Designing an antibody Fv against tick salivary cystatin-L

Salivary cystatin-L is a cysteine protease inhibitor from the tick Ixodes scapularis. The site considered here combines its N-terminal segment with neighboring strands, loops and part of a helix.

The target sequence is: TGVFGGYSERANHQANPEFLNLAHYATSTWSAQQPGKTHFDTVAEVVKVETQVVAGTNYRLTLKVAESTCELTSTYNKDTCLPKADAAHRTCTTVVFENLQGDKSVSPFECEAA

The starting Fv is: VH: EVQLVQSGAEVKKPGESLKISCKGSGYRFANYFIGWVRQMPGKGLEWMGIIFPKFSDTRYSPSFQGQVTISADKSISTAYLQWSSLKASDTAMYYCARTMAATRKMVYIDYWGQGTLVTVSS VL: QSVLTQPPSVSGAPGQRVTISCTGSSSNIGGGANVHWYQQLPGTAPKLLIYGNNQRASGVPDRFSGSKSGTSASLAITGLQSEDEADYYCQSLDLSTELLVFGGGTKLTVL

Predicted complex (target, then binder):
């Protein structure tokens, strides 16, 4: 685990609400762009958070993701857009890059097969 | 304009505690590393350690591990260097340093504070 | 002792060229870590002079240049001026410990 440019796992990541907010941002943003989707995906669990600080911060997120109750025609809200009953959970990895100015970009999700 | 402004000079006795500060302005403080560098009188630059304020991640040079505490309060854009019990050998100039990790192999100091002179004598 | 080796002093006459060497090892410069240079004028804080081996910091005249080869790096100053009289430090990264490492400093005297 490195200080510069290497990924470091965030111990006790569940205690930091910013990581949960970031996970919801990434999941809602990416799922809204996917062909054939009618509902946002949401975060069922933040499994792991890793960070890499190189002229900005890469957040490598390992998430359990499920289809939410919120249609894409609505506004995503992490507190109300809950997993659908009986929705399959999938483990996915993504990277969110936050540049030095605070702007964020979301990489494609890589999910294990259902 | 990026600035790192350090607290003023200190004259202390051995055994006393001390906390000196470095306030960053003109940039998003929490997004940059802040390092600390010691320069003993007439001597060169020594890397002491570093903090990433957003996560409070610290890493100390082995010579300073357990000898000082590096911390930050990102809500007021300020980093700190702290001794619980000063020694005469702690007499030195201390610089804070905004540290840029442009790649894994390209890590440098782009802005320096003006320095805080700490004098420890009986 | 400093991790990177620099000569303790160098001197030159106005208008001349001087170089300052910085020698490391395979665990830093030789492993591909970049070299950076700082100028410390008498009584002042250091300031960034060269970063990324050969890139000048903002406001640094082009008579300052840097290079790196193998386990060593060099700072060159051409057209030497009296205001260049200062201490110069090289700095790199120990790739195994991720600690910044400095040279011992070189005092430049302009004769």
């Amino acid at each position: 685990t490195g200080v510069f440019g290497g990924y470091s796992e965030r111990a006790n990541h569940q205690a930091n609400p910013e990581f949960l907010n970031l996970a919801h941002y990434a999941t809602s943003t990416w799922s809204a762009q996917q062909p054939g989707k009618t509902h946002f995906d949401t975060v069922a669990e933040v499994v792991k958070v890793e960070t890499q600080v190189v002229a900005g911060t890469n957040y490598r997120l390992t998430l359990k993701v499920a289809e939410s109750t919120c249609e894409l025609t609505s506004t995503y809200n992490k507190d109300t857009c809950l997993p659908k009953a009986d929705a399959a959970h999938r483990t996915c990895t993504t990277v969110v890059f936050e540049n030095l100015q605070g702007d964020k970009s979301v990489s494609p999700f890589e999910c294990e097969a259902a | 304009e990026v600035q790192l402004v350090q607290s003023g000079a200190e004259v202390k006795k051995p055994g006393e505690s001390l906390k000196i500060s470095c306030k960053g302005s003109g940039y998003r403080f929490a997004n940059y590393f802040i390092g600390w560098v010691r320069q003993m009188p007439g001597k060169g630059l020594e890397w002491m350690g570093i903090i990433f304020p957003k996560f409070s991640d610290t890493r100390y040079s082995p010579s300073f591990q357990g000898q000082v505490t590096i911390s930050a309060d990102k809500s007021i854009s300020t980093a700190y260097l702290q001794w619980s019990s000063l020694k005469a050998s702690d007499t030195a100039m201390y610089y804070c340093a905004r540290t840029m990790a442009a790649t894994r192999k390209m890590v440098y100091i782009d802005y320096w504070g003006q320095g805080t002179l700490v004098t420890v004598s009986s | 002792q400093s991790v990177l080796t620099q000569p303790p002093s160098v001197s030159g006459a106005p208008g001349q060229r001087v170089t300052i060497s910085c020698t490391g090892s395979s665990s830093n410069i030789g492993g591909g870590a970049n070299v950076h240079w700082y100028q410390q004028l008498p009584g002042t804080a250091p300031k960034l002079l060269i970063y990324g081996n050969n890139q000048r910091a903002s406001g640094v005249p082009d008579r300052f240049s840097g290079s790196k080869s193998g386990t060593s790096a060099s700072l060159a100053i051409t057209g030497l001026q009296s205001e260049d009289e200062a201490d110069y430090y090289c700095q790199s990264l120990d790739l195994s410990t991720e600690l910044l490492v400095f040279g011992g400093g070189t005092k430049l005297t302009v004769l």

Nothing here is measured in a lab: every structure is computed, and every outcome is a prediction. Binder residues are labelled heavy or light, and numbering runs sequentially along each chain.

In the starting model, target F4 lies among heavy F33, I50, A101 and V107 and light L93, E98 and L100. Heavy F55 rests against target R10, F19, T51, T57 and Y59, flanked by salt bridges from heavy K54 to target E98 and from heavy D57 to target R10. CDR-H1 meets the loop bearing target L100 and Q101. Each mutant is built on, and compared with, the best design so far.

Heavy F55→W / heavy R104→S likely leaves complex formation unaffected. In CDR-H2, tryptophan keeps target R10, T51 and Y59 and trades target F19 and T57 for V53. In CDR-H3, serine only grazes target G5, where arginine packed. The pair is tolerated, though its effects could offset each other, and the starting design stays.

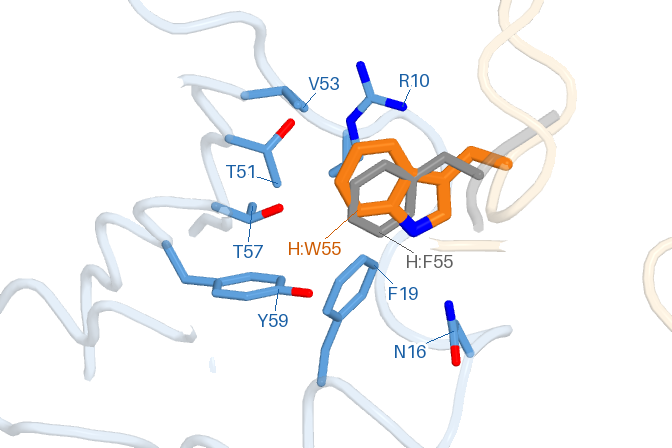
Heavy F55→W near target R10, F19, V53 and Y59, with the old side chain gray, the new one orange and target residues blue. The close-ups each come from a single predicted structure, whose polar contacts are dashed; only those that persist from model to model count as bonds in the text.

The predicted grip of the heavy R59→I mutant neither tightens nor loosens. Both side chains lie against target V3, suggesting that this CDR-H2 contact needs no positive charge.

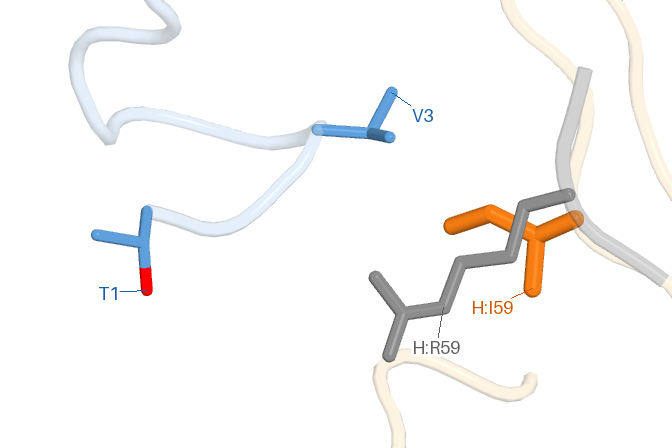
Heavy R59→I with target T1 and V3.

Heavy N31→L is likely a wash. This CDR-H1 residue gives up a hydrogen bond to the backbone of target L100 and packs against that residue instead, while heavy F55 loses target R10 and T57. Gains and losses may balance, and the edit is not kept.

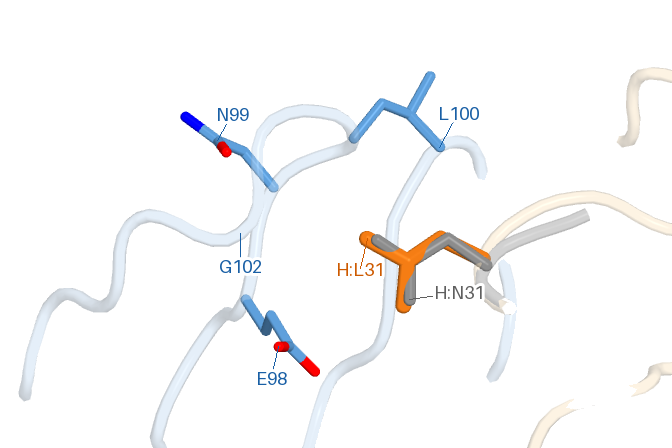
Heavy N31→L with target E98, N99 and L100.

Carrying light E98→L, the binder is predicted to be unchanged in binding. The CDR-L3 glutamate hydrogen-bonds to the backbone of target V3 and F4, whereas leucine simply packs against target T1 and F4. A new bond from heavy R59 to the backbone of target V3 may compensate.

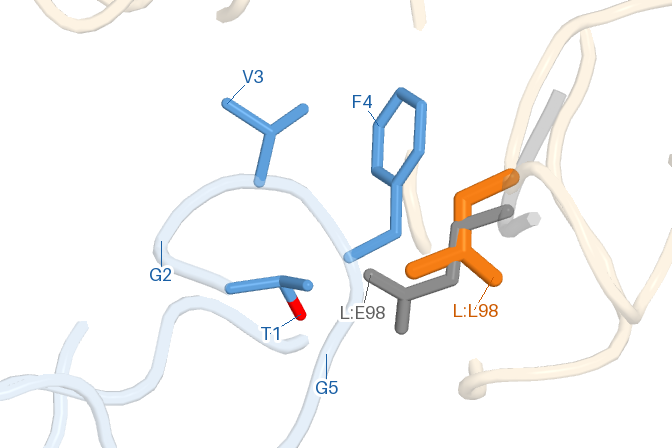
Light E98→L with target T1 through G5.

Heavy N31→R / heavy F55→T likely disfavors complex formation, and strongly. The binder can no longer be placed reliably, so there are no new contacts to read. Losing the broad packing of heavy F55 is a plausible cause, but this mutant cannot separate the edits.

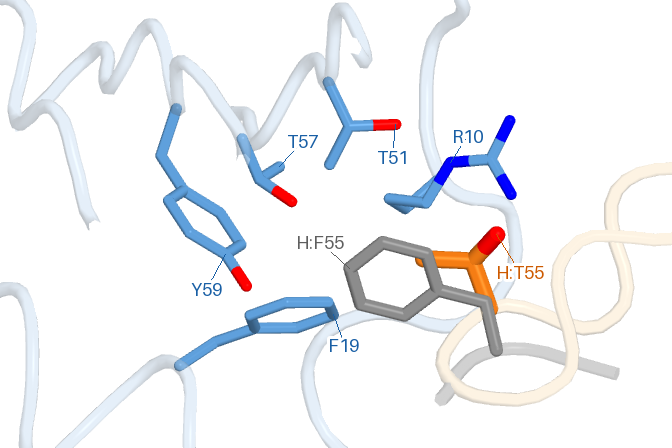
Heavy F55→T with target R10, F19 and Y59.

The modelled grip of the heavy Y32→V mutant stays about the same. The short valine in CDR-H1 hardly reaches target L100, and heavy R28 and N31 lose their hydrogen bonds to the target backbone. New salt bridges, from heavy R28 to target E98 and heavy K54 to target E18, may make up the difference.

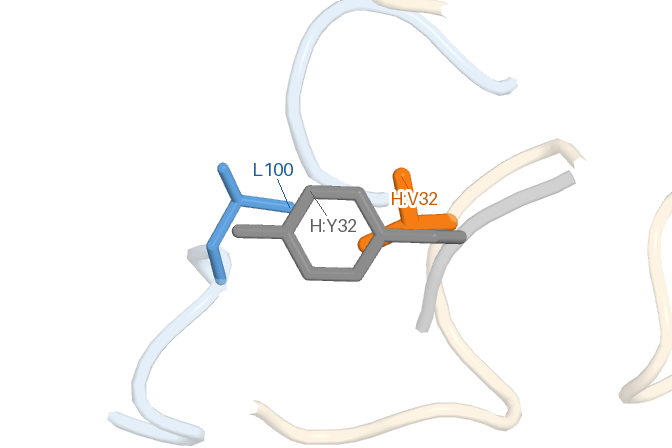
Heavy Y32→V with target L100.

Heavy A101→V / light E98→D is likely an improvement, and becomes the best design so far. In CDR-H3, valine keeps alanine's backbone hydrogen bond with target A55 and offers more nonpolar surface to target F4. The shorter aspartate still packs against target V3 and F4 and bonds to the F4 backbone, but gives up target G2 and the bond to V3. A snugger fit around target F4 is plausible, though neither edit can yet take the credit.

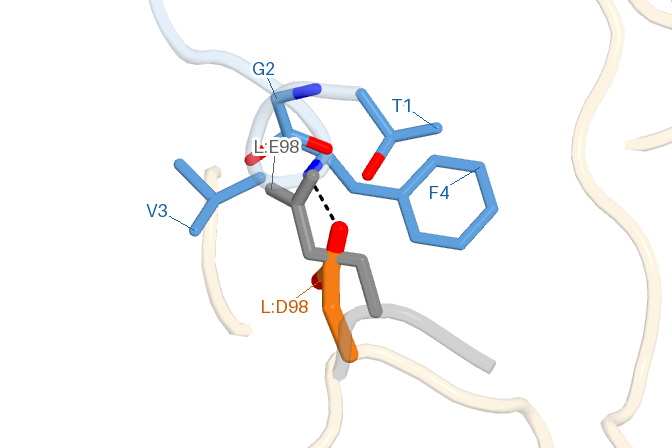
Light E98→D with target G2, V3 and F4.

Carrying heavy A102→P, the binder is predicted to be greatly impaired in binding. Alanine and proline both only brush the loop around target V54, so direct contacts do not explain the loss. Proline restricts the backbone and may strain CDR-H3 beside heavy V101.

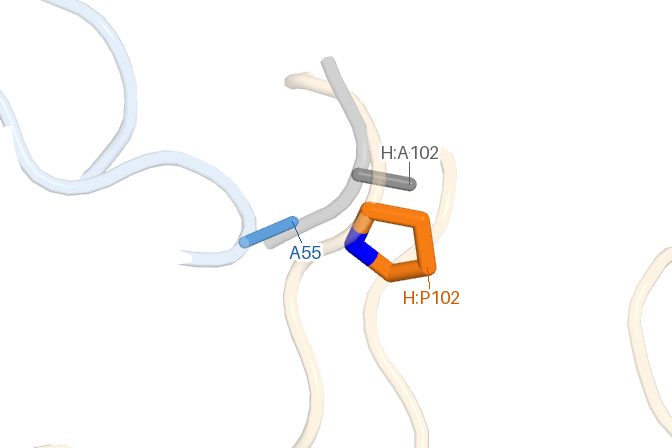
Heavy A102→P with target A55.

Light D98→E probably disfavors complex formation, though this prediction is less certain. Glutamate regains target G2 and the bond to the backbone of target V3, but no longer packs against V3. This reversion tentatively supports aspartate, and shows that an added hydrogen bond need not help.

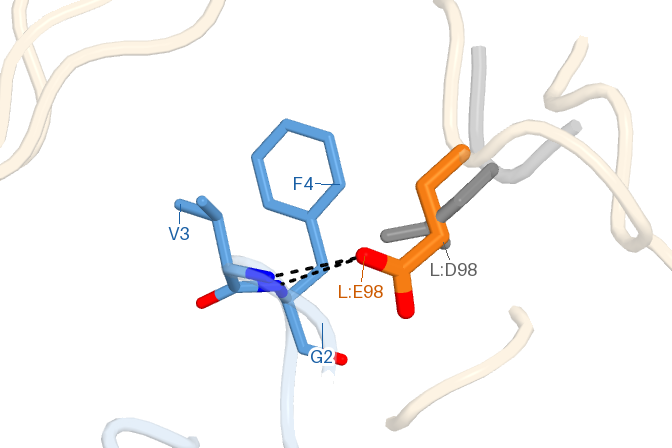
Light D98→E with target G2, V3 and F4.

The predicted grip of the heavy R28→Q / heavy R104→E mutant loosens. Glutamine still lies against target Q101 but loses the bond to its backbone and the contact with target G102. Glutamate scarcely meets target G5. Either loss could matter, as could the shift toward negative charge.

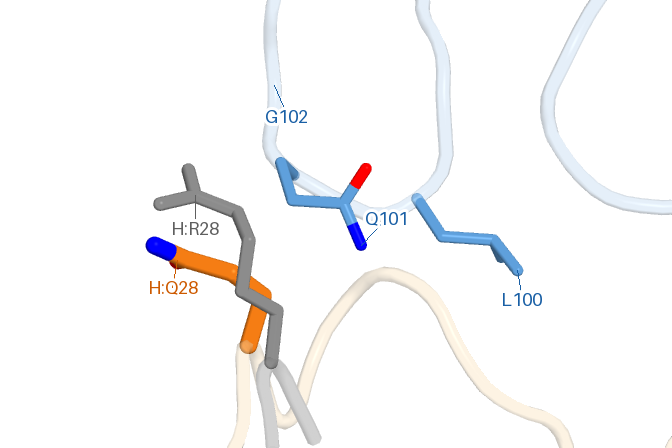
Heavy R28→Q with target L100, Q101 and G102.

Heavy V101→A is likely a setback. Alanine keeps the contact with target F4 and the backbone bond with target A55, while heavy R104 leaves target G5. This reversion isolates valine's contribution, which plausibly comes from filling the space beside target F4 more fully.

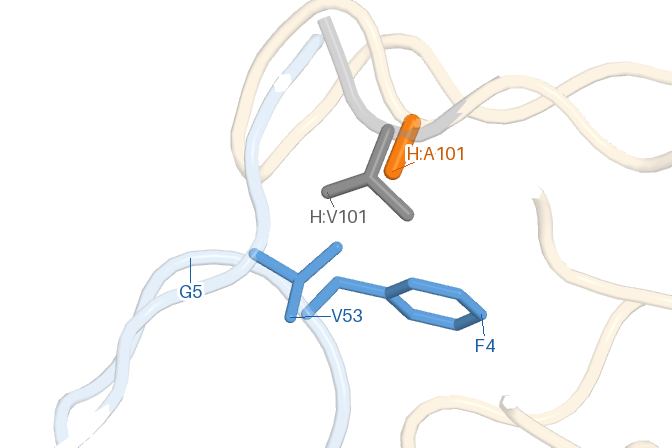
Heavy V101→A with target F4, G5 and V53.

Carrying heavy F55→T alone, the binder is expected to be severely impaired in binding. Again no trustworthy arrangement of the complex emerges. Small, polar threonine presumably cannot cover the surface formed by target R10, F19, T51, T57 and Y59. Since tryptophan was tolerated in a paired mutant, a large aromatic ring seems to be what suits this patch.

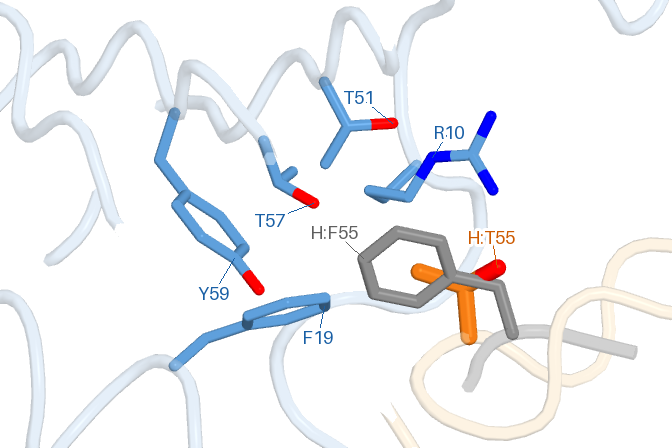
Heavy F55→T with target R10, F19, T51, T57 and Y59.

Heavy A102→V likely has no effect on complex formation. Like proline, valine just skims target V54 and A55. The position evidently accepts some bulk, which points to backbone geometry as proline's problem.

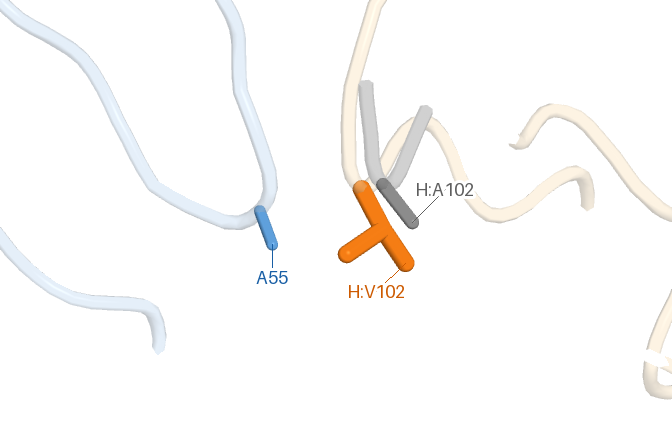
Heavy A102→V with target A55.

The computed grip of the heavy R28→Y mutant tightens, and the edit is carried forward. Tyrosine in CDR-H1 lies against target Q101, without arginine's backbone hydrogen bond or its contact with target G102. The contacts alone do not explain the gain. A flat ring may fit against this loop better than flexible arginine or glutamine.

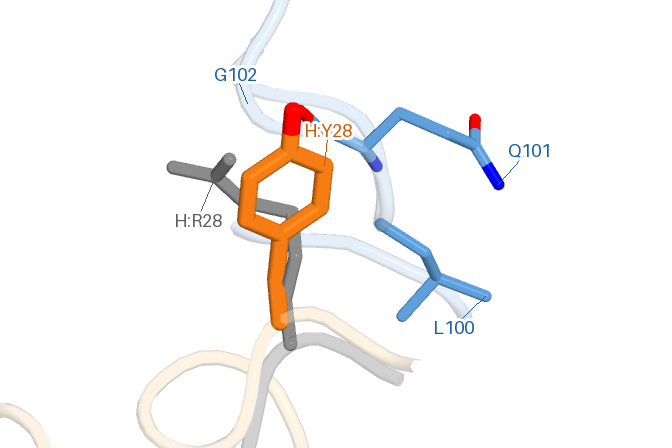
Heavy R28→Y with target L100, Q101 and G102.

Light L99→E is likely a wash. Neither residue makes lasting contact with the target from this CDR-L3 position, which may be why adding a charge matters so little. Leucine stays.

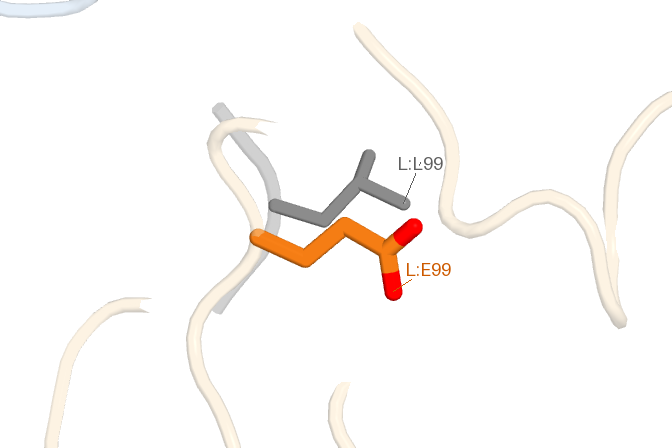
Light L99→E, with no target residue near enough to draw.

Carrying heavy N31→L, the binder is now predicted to be improved in binding, and this becomes the best design so far. Asparagine's bonds to the backbone of target N99 and L100 give way to leucine packing against target E98 and L100. Heavy Y28 also reaches target G102, and heavy K54 pairs with target E18. The same edit was neutral in the starting design, so context matters. Perhaps the nearby heavy Y28 helps, or perhaps the difference is that heavy F55 keeps its contacts this time.

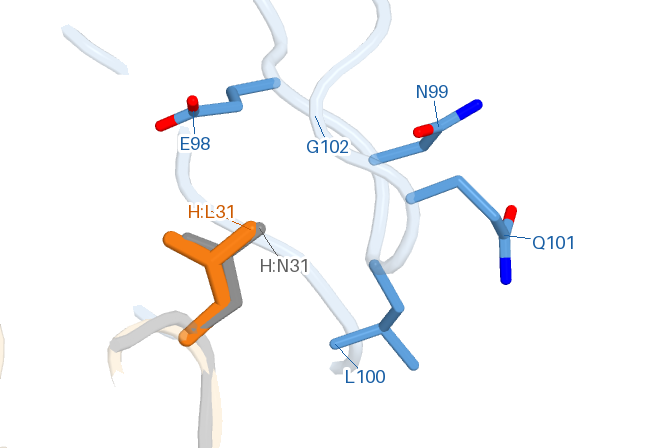
Heavy N31→L with target E98 through G102.

Heavy Y32→M / light D98→F likely disfavors complex formation. Methionine preserves the contact with target L100. Phenylalanine touches target V3 but loses aspartate's packing and hydrogen bond with target F4, which also parts from heavy V101, heavy V107 and light L93. That disruption casts suspicion on the light edit, although it is not tested alone.

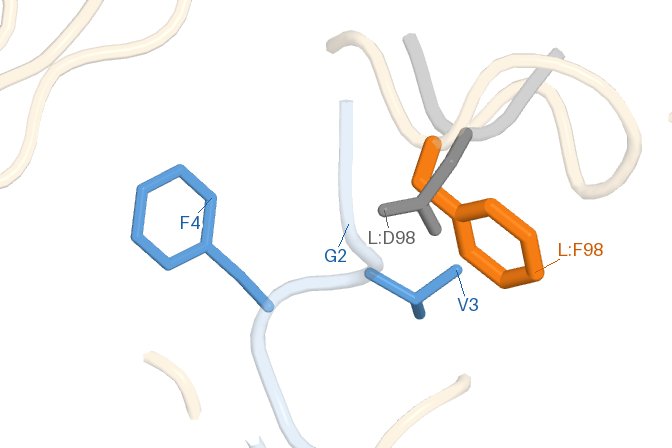
Light D98→F with target G2, V3 and F4.

The predicted grip of the heavy I50→F mutant loosens. The larger CDR-H2 residue keeps target F4 and adds target V3, but heavy F55 loses target R10, heavy K54 loses target E18, and heavy Y28 loses target G102. Extra bulk here may shift the target at the expense of the wider interface.

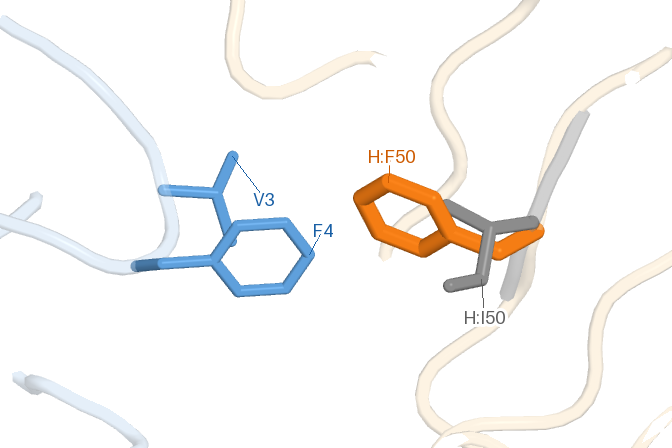
Heavy I50→F with target V3 and F4.

Heavy M100→Y is likely a setback. Both residues reach from CDR-H3 to target A55 and L100, but heavy R59 trades target G2 and F4 for T1, and target E18 switches from heavy K54 to heavy K74. Flexible methionine may settle between the two target loops more easily than a rigid ring.

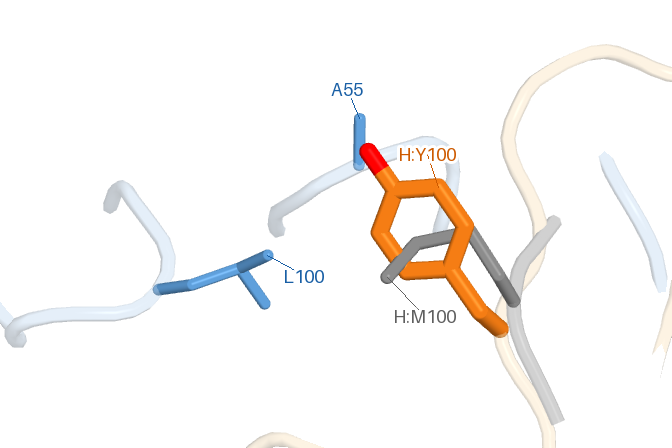
Heavy M100→Y with target A55 and L100.

The best design overall carries heavy R28→Y / heavy N31→L / heavy A101→V / light E98→D. It is predicted to bind far better than the start, and its interface is modelled with confidence.

Its sequence is: VH: EVQLVQSGAEVKKPGESLKISCKGSGYYFALYFIGWVRQMPGKGLEWMGIIFPKFSDTRYSPSFQGQVTISADKSISTAYLQWSSLKASDTAMYYCARTMVATRKMVYIDYWGQGTLVTVSS VL: QSVLTQPPSVSGAPGQRVTISCTGSSSNIGGGANVHWYQQLPGTAPKLLIYGNNQRASGVPDRFSGSKSGTSASLAITGLQSEDEADYYCQSLDLSTDLLVFGGGTKLTVL

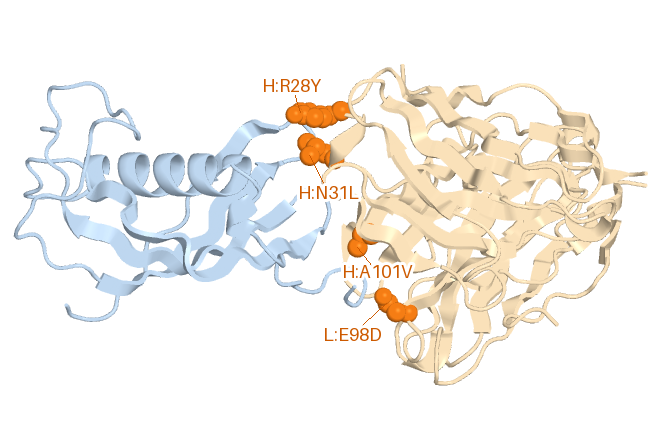
The whole final complex, with the target pale blue, the binder pale orange and side chains that differ from the start as orange spheres.

The predictions favor a binder that holds this target in three places. Against the patch around target F19 and Y59, they favor a large aromatic at heavy 55, flanked in the final model by salt bridges from heavy K54 and D57. Around target F4, they favor a nonpolar pocket with moderately sized valine at heavy 101 and isoleucine at heavy 50, edged by aspartate at light 98, a less certain preference. Along target E98 to G102, they favor packing from tyrosine at heavy 28 and, with the other retained edits present, leucine at heavy 31.

They disfavor shrinking heavy 55 to threonine, placing proline at heavy 102, and introducing aromatic rings at heavy 50, heavy 100 and possibly light 98. On this target, side-chain fit appears to be a better guide than added hydrogen bonds.